# Reading a nanobody interface, mutation by mutation

The target, a sensor of an ECF-type sigma factor from Sphingobacteriaceae: MKKWIFSTLLYLSVFVTVPAAAQHENKHIDAVKIEFLTKKLDLSPEEAQKFWPVYHNYQREMISIFKERRRARQLQKEANTPPDELKFETRILETKKRYRKEFQDVLPAQKADLVFPAEREFREWLINQLRERRQHP

The starting nanobody: QVQLVESGGGLVQPGGSLRLSCVASGFTSSLYVMNWFRQAPGKEREFVAGVLGSVDSTYYADSVKGRFTVSRDDAKNTVYLQMNSLKPEDTGVYYCKRSDPFSKITLWGQGTQVTVSS

Predicted structure:
Amino acid sequence: MKKWIFSTLLYLSVFVTVPAAAQHENKHIDAVKIEFLTKKLDLSPEEAQKFWPVYHNYQREMISIFKERRRARQLQKEANTPPDELKFETRILETKKRYRKEFQDVLPAQKADLVFPAEREFREWLINQLRERRQHP
Amino acid sequence: QVQLVESGGGLVQPGGSLRLSCVASGFTSSLYVMNWFRQAPGKEREFVAGVLGSVDSTYYADSVKGRFTVSRDDAKNTVYLQMNSLKPEDTGVYYCKRSDPFSKITLWGQGTQVTVSS
């Protein structure tokens, strides 16, 4: 009884503080990503004004797909059935193909072709930083 | 040439304070992570605290929260670790490490010894 109440209160405390802390941390991570991609793609101010709205739309679509996949995985786990990963991989690929064309509409081809490689480079660097913070060697 | 140099270590009594410095030279980017690690004798190196350059974002290991503070002086290319309420468990060699997303090179300083003993 006491242990269950303590665990529930701990989760509620983490939940209450985590949304605020996660929102603040995400804002800093987004600022770092913007600076990285701007420099990596060598965006002029004019190019940046055209690029960032398109890139943010791409991010929103990808986040929506990932949320939907997470929900589907949870439902399939509860039903004890294998997840349909190919459906989501196809949607991810088709979304990236569509946005590659949209990036080409707002950037020179050389810069547009670097968007996904640069995004991967940033993601890999960020993952490494997070692992180092949590590693107990 | 790029390099990191730590300083400010020493012998201090429990409850005392020390301020470590990490001076970076040869770097041109303002976008970086600078982390402090420490290694006690016979133990593995562990994360202590860090800062994300260009923004005021700091992160601390649970064992040092409330006692240690990371700060920066970008004009001097220096990151500080203010260590208060020091405990014998804080004894070790303290290293700074710099990483940025443009470089494939990770740099470590040579370390500075911190000894907390009565």

The site is mostly helical. One target stretch, from E25 to K40, offers hydrophobic V32 and F36 among polar neighbors. Another runs from E121 through W125, Q129, E132 and R133 into a loop. Numbering is sequential along each chain and follows no antibody scheme.

All structures and binding effects here are a model's presumably reasonable guesses, and none is a measurement. Each step mutates the incumbent, the best binder so far.

## Step 1: F102W

The binder's F102, in CDR3, rests against target F36 and K39. How would a version differing only by F102W compare in affinity?

Its predicted affinity is lower, and it has no reliable pose. The larger indole may fit poorly where a phenyl ring sits. F102 stays.

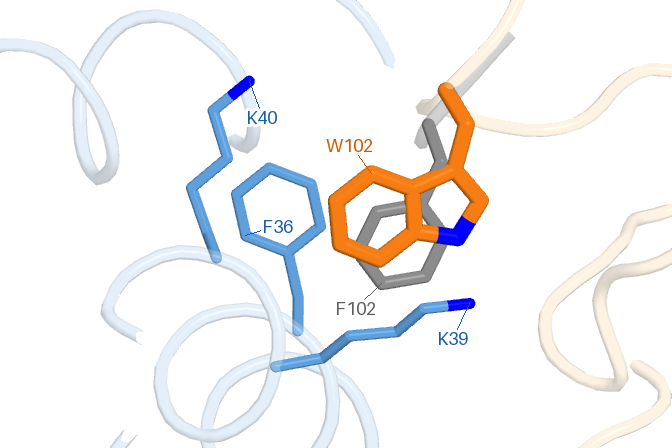
F102W beside target F36, K39 and K40, with the old side chain gray, the new one orange and target residues blue. Dashes in these pictures mark polar contacts in a single prediction; only those that persist from model to model count as bonds in the text.

## Step 2: S57Y

In CDR2, S57 touches and hydrogen bonds to target H28. How would S57Y change engagement with the target?

Predicted engagement strengthens greatly. Tyrosine lies against target H24, E25 and H28 and hydrogen bonds to E25, so its reach and broad ring probably exploit surface that serine cannot. Elsewhere, binder K104 gains a salt bridge to target E121, while binder L52 leaves target V32. S57Y joins the incumbent.

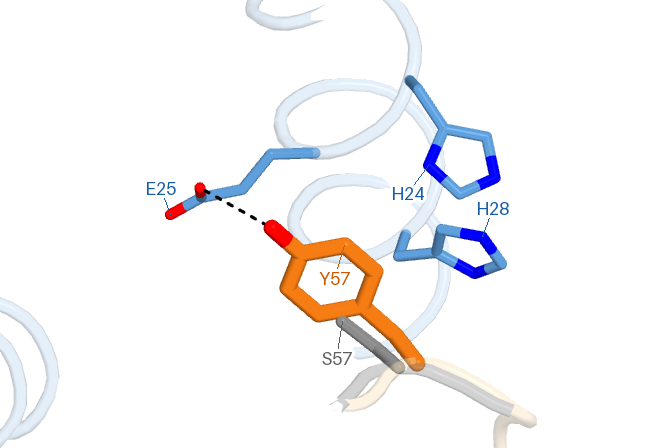
S57Y with target H24, E25 and H28.

## Step 3: L31I

L31, in CDR1, nestles against target V32, E35 and F36. Is L31I better, worse or a tie?

Better, by prediction. Isoleucine keeps the same partners, while binder F37 meets target E132 and binder L52 returns to target V32. Branching nearer the backbone may seat the loop more favorably. L31I is carried forward.

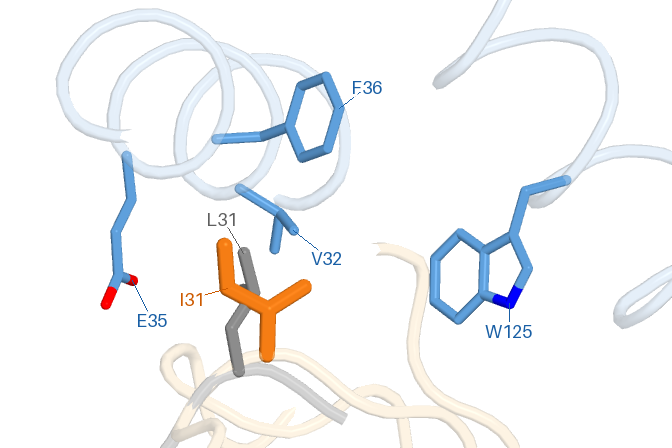
L31I with target V32, E35, F36 and W125.

## Step 4: I31M

The binder's I31 now covers target V32, E35 and F36. Does I31M bring about stronger binding?

No, predicted binding weakens. Methionine touches the same residues, but neighboring binder S30 loses its hydrogen bonds to target E35 and K39. A long, flexible chain may position this loop less well. I31 stays.

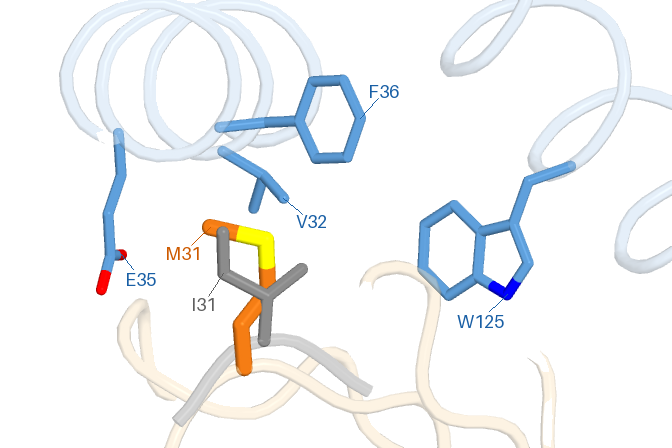
I31M with target V32, E35, F36 and W125.

## Step 5: D56S

D56, in CDR2, has no lasting contact with the target. If the budget covers only variants that improve binding, does D56S qualify?

It doesn't; predicted binding is about flat. Serine also makes no stable contact, so the lost charge seems to matter little here. The incumbent keeps D56.

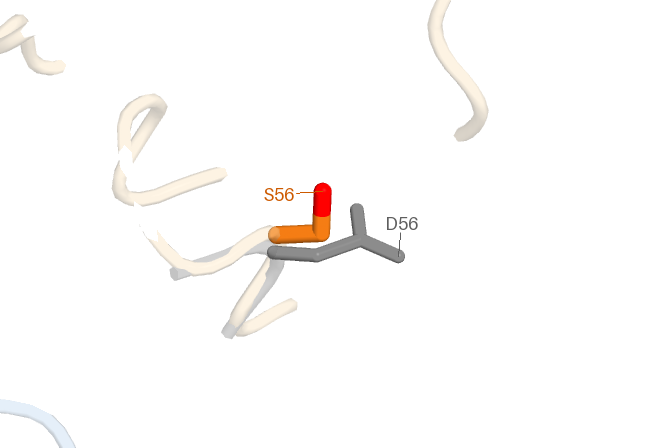
D56S, with no target residue close enough to draw.

## Step 6: Y32S+S99E+P101F

The binder's Y32, in CDR1, grazes target W125. In CDR3, S99 hydrogen bonds to W125, and P101 sits against target F36 and W125. How would affinity compare after Y32S+S99E+P101F?

Predicted affinity is far lower, with no dependable pose. Added charge and bulk near W125 could both interfere, but this combination cannot separate the causes. The incumbent stands.

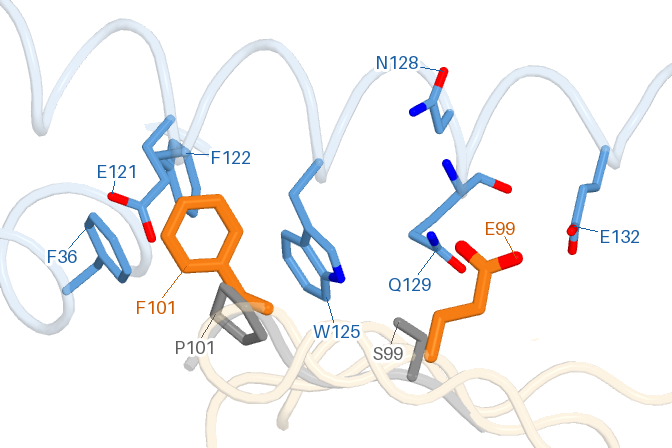
P101F and S99E, with the variant laid onto the earlier pose, near target F36, W125, Q129 and E132.

## Step 7: P101F

The incumbent's P101 contacts the aromatic target residues F36 and W125. How would P101F alone change engagement?

Modelled engagement weakens sharply. Phenylalanine keeps both partners and reaches target E121, but binder K104 stops packing there. Hydrogen bonds from binder S99 to target W125 and binder S30 to target K39 also vanish. Proline's compact, rigid ring probably holds CDR3 in a useful shape. P101 stays.

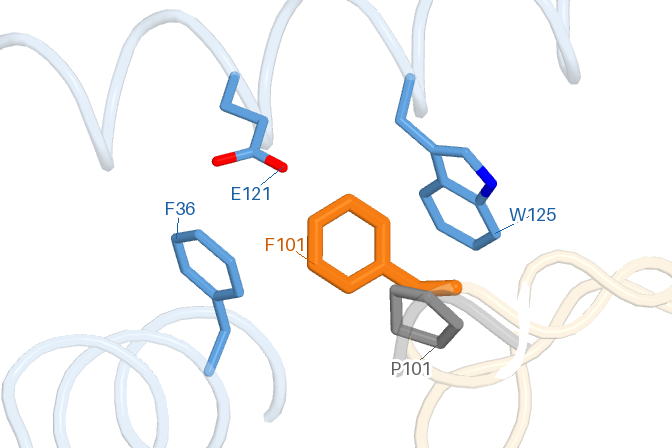
P101F with target F36, E121 and W125.

## Step 8: N35S+Y57N+S99V

The binder's N35, at the end of CDR1, hydrogen bonds to target E132. Its Y57 covers target H24, E25 and H28, bonding to E25, and its S99 bonds to target W125. Is N35S+Y57N+S99V better, worse or a tie?

Far worse in the prediction, and no convincing pose emerges. Shortening residue 35 and removing the ring at 57 and the hydroxyl at 99 could each contribute. None is kept.

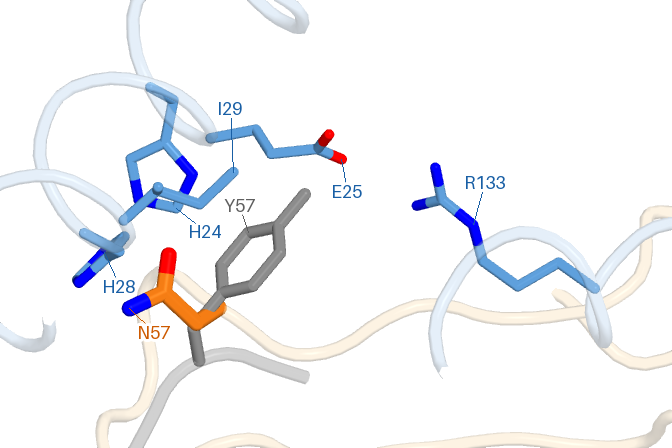
Y57N, with the variant laid onto the earlier pose, near target H24, E25, H28, I29 and R133.

## Step 9: Y57F+Y59R+D100P

In CDR2, Y57 bonds to target E25 and also touches H24 and H28, while Y59 leans on target R133. D100, in CDR3, brushes target W125. Does Y57F+Y59R+D100P bring about stronger binding?

No, predicted binding weakens greatly and the pose is uncertain. Possible causes include the missing hydroxyl at 57, a positive charge facing R133, and proline constraining the backbone. The incumbent is unchanged.

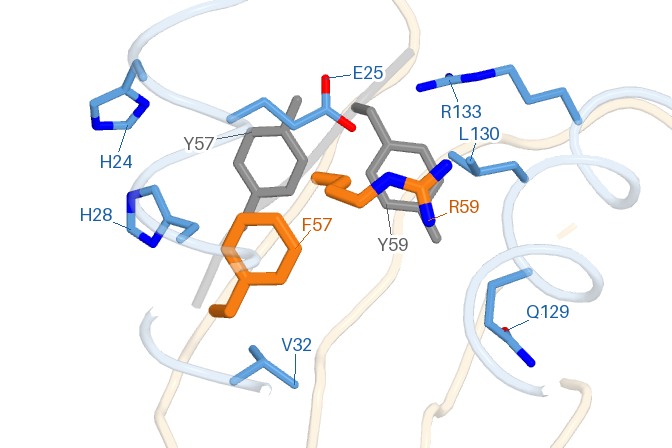
Y57F and Y59R near target residues including E25, H28, L130 and R133.

## Step 10: V55I

V55, in CDR2, lies against target H28 and V32. With a budget only for improvements, does V55I qualify?

It doesn't; predicted binding drops steeply. Isoleucine keeps both partners, so the contacts do not explain the loss, though space may be tight. V55 stays.

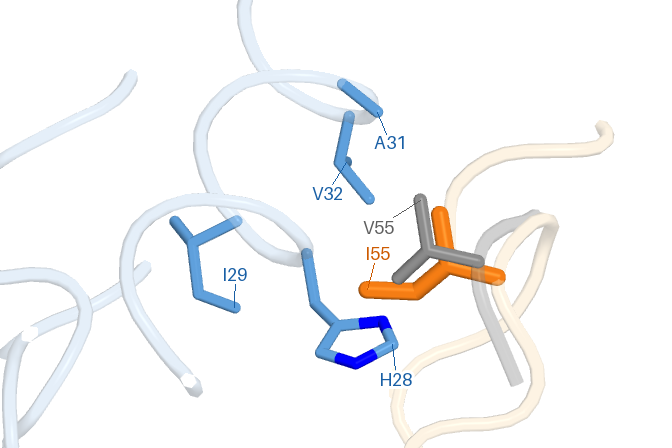
V55I with target H28, I29, A31 and V32.

## Step 11: M34V+S103T+T106N

The binder's M34, in CDR1, and S103 and T106, in CDR3, have no persistent target contacts. How would affinity compare after M34V+S103T+T106N?

Predicted affinity is higher. Of the new residues, only N106 reaches the target, brushing Q129. However, binder N35 now hydrogen bonds to the Q129 backbone, binder K97 also bonds to Q129, and binder K104 settles against target W125. The effect may be indirect, through loop positioning, and no single mutation can take credit. All three enter the incumbent.

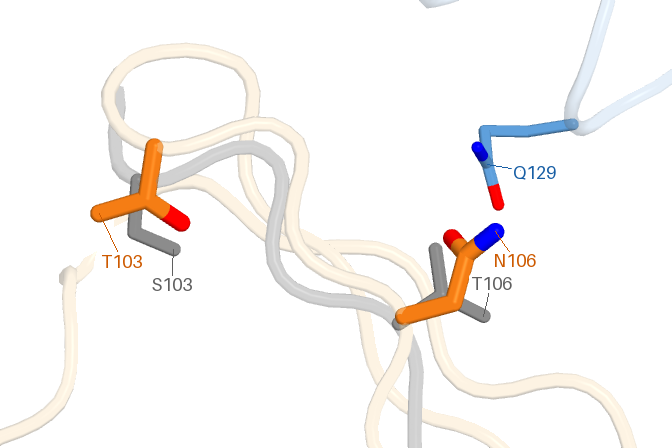
T106N and S103T with target Q129.

## Step 12: Y57T+K97S+S99L

The binder's Y57 engages target E25 and H28. In CDR3, K97 bonds to target Q129 and forms a salt bridge with E132, while S99 touches and bonds to target W125. How would Y57T+K97S+S99L change engagement?

Expected engagement is much weaker, with no trustworthy pose. Losing a ring, a charge and a hydroxyl together probably removes too much support, though their shares are unknown. The incumbent stands.

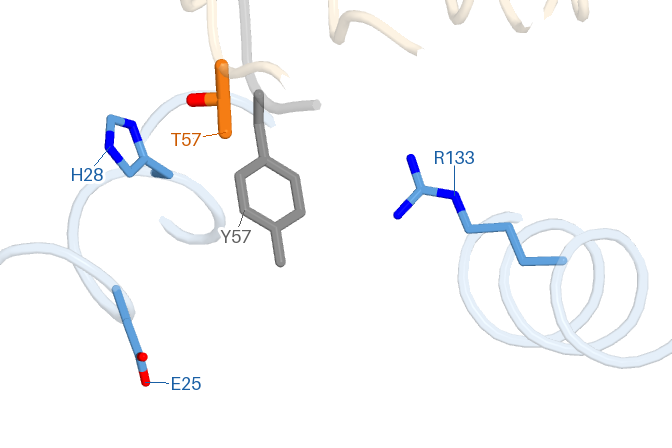
Y57T with target E25, H28 and R133.

## Step 13: Y32R+L52F+Y59F

The binder's Y32 skims target W125. In CDR2, L52 contacts target V32, and Y59 rests on target L130 and R133. Is Y32R+L52F+Y59F better, worse or a tie?

Far worse, as computed. R32 finds no stable partner, F52 shifts to target I29, and F59 retains only R133. Binder S99 gains a bond to target Q129, but binder V33 leaves that residue and binder N35 loses its bonds to Q129 and E132. The binder may sit differently as a whole. None is kept.

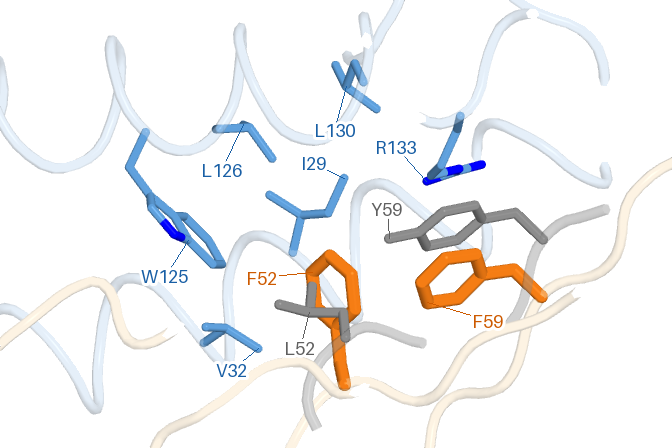
L52F and Y59F with target I29, V32, W125, L126, L130 and R133.

## Step 14: I105K

I105, in CDR3, makes no regular contact with the target. Does I105K bring about stronger binding?

No; predicted binding roughly matches the incumbent's. Lysine finds no steady partner either, which probably explains why such different chemistry is tolerated. I105 stays.

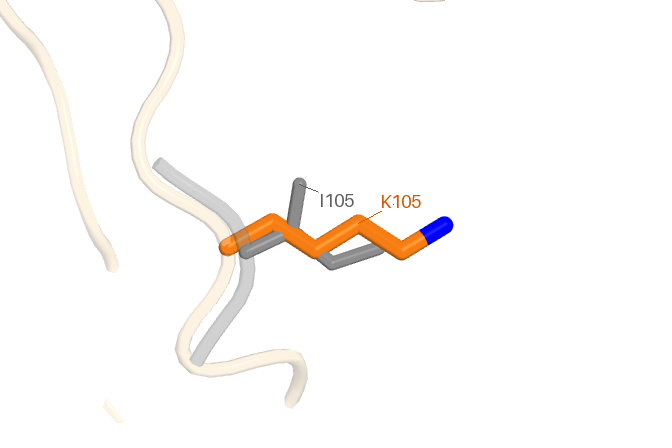
I105K, with no target residue near enough to show.

## Step 15: L52I+Y59F+S99T

The binder's L52 meets target V32, its Y59 meets target L130 and R133, and its S99 bonds to target W125. On a budget reserved for improvements, does L52I+Y59F+S99T qualify?

It doesn't; predicted binding falls a long way. I52 only grazes V32, F59 loses L130, and T99 bonds to target Q129 instead of W125. Binder N35 again loses its hydrogen bonds, and binder F47 leaves target E132. Even conservative swaps may upset a close fit when combined. The incumbent remains.

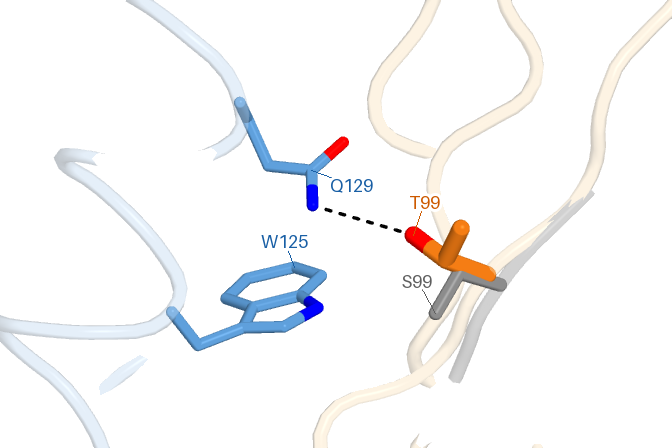
S99T, with the old binder laid onto the new pose, beside target W125 and Q129.

## Step 16: K97L

The binder's K97 lies along target E132, pairs with its charge and hydrogen bonds to target Q129. How would affinity compare with K97L as the only difference?

Predicted affinity is lower. Leucine still touches E132 but can form neither polar interaction, the likely cost. Binder S30, V33 and N35 also lose contacts, and new packing on target H136 and K39 does not compensate. K97 stays.

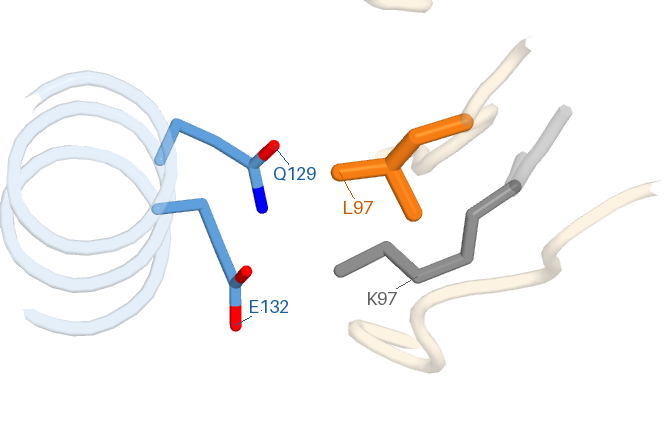
K97L with target Q129 and E132.

## Step 17: K104D

K104, in CDR3, lies across target E121 and W125 and forms a salt bridge with E121. How would K104D change engagement?

Predicted engagement weakens greatly. Aspartate holds no stable contact, probably because it is short and shares E121's charge. Binder N35, F47 and Y59 also lose contacts, although binder S99 gains a bond to target Q129. K104 is retained.

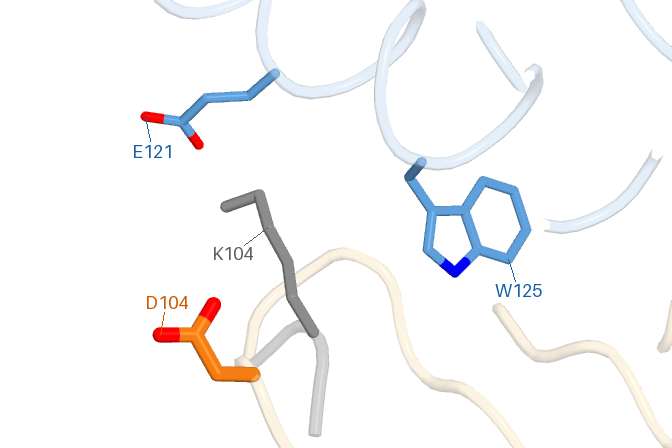
K104D with target E121 and W125.

## Step 18: L52Y+Y59N+S99D

The binder's L52 touches target V32, its Y59 covers target L130 and R133, and its S99 bonds to target W125. Is L52Y+Y59N+S99D better, worse or a tie?

Far worse, the model predicts. Y52 moves to target I29 and W125, and N59 keeps only R133. D99 bonds to target W125 and Q129 but brings negative charge close to E132, while binder N35 loses its bond to E132. Repulsion and altered packing may both outweigh the new contacts. The incumbent stands.

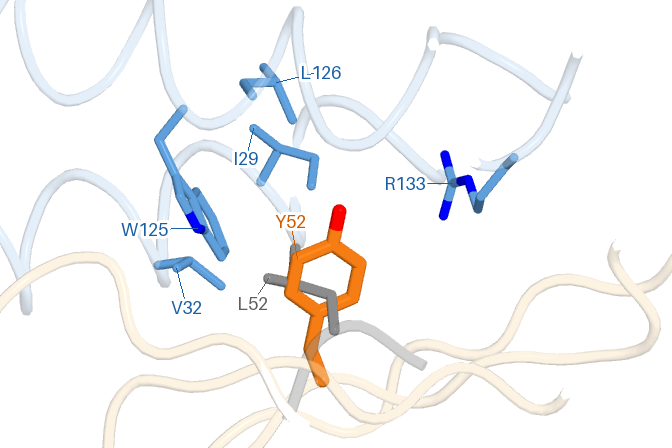
L52Y with target I29, V32, W125, L126 and R133.

## What this target wants

The best design carries L31I+M34V+S57Y+S103T+T106N. It has a confidently modelled interface and is predicted to bind far better than the starting nanobody.

Its sequence: QVQLVESGGGLVQPGGSLRLSCVASGFTSSIYVVNWFRQAPGKEREFVAGVLGSVDYTYYADSVKGRFTVSRDDAKNTVYLQMNSLKPEDTGVYYCKRSDPFTKINLWGQGTQVTVSS

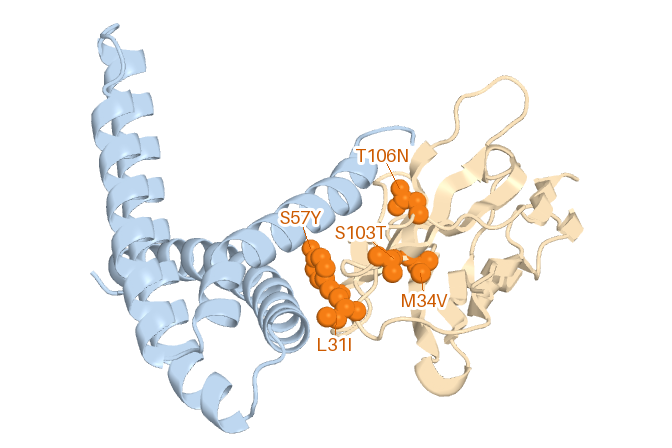
The final complex, with the target pale blue, the binder pale orange and side chains that differ from the start as orange spheres.

Along the first target stretch, the predictions favor closely fitted shapes. They prefer tyrosine at binder position 57 for target E25 and H28, valine at 55 for H28 and V32, and isoleucine at 31 for V32, E35 and F36. Compact proline at 101 and phenylalanine at 102 complete the packing around target F36.

Along the second, they favor lysines at binder positions 97 and 104, opposite target E132 and E121. Binder N35 and S99 supply hydrogen bonds to target Q129, E132 and W125, and binder Y59 covers target L130 and R133. Keeping N35, L52, S99 and Y59 looks prudent, although they were changed only in combinations. Binder V34, T103 and N106 are likewise supported only as a group.

The predictions argue against extra bulk at binder positions 55, 101 and 102, methionine at 31, and removing or reversing the charge of either lysine. Swaps at the noncontacting positions 56 and 105 make little predicted difference. Above all, they favor side chains that fit while leaving the neighboring hydrogen bonds and salt bridges intact.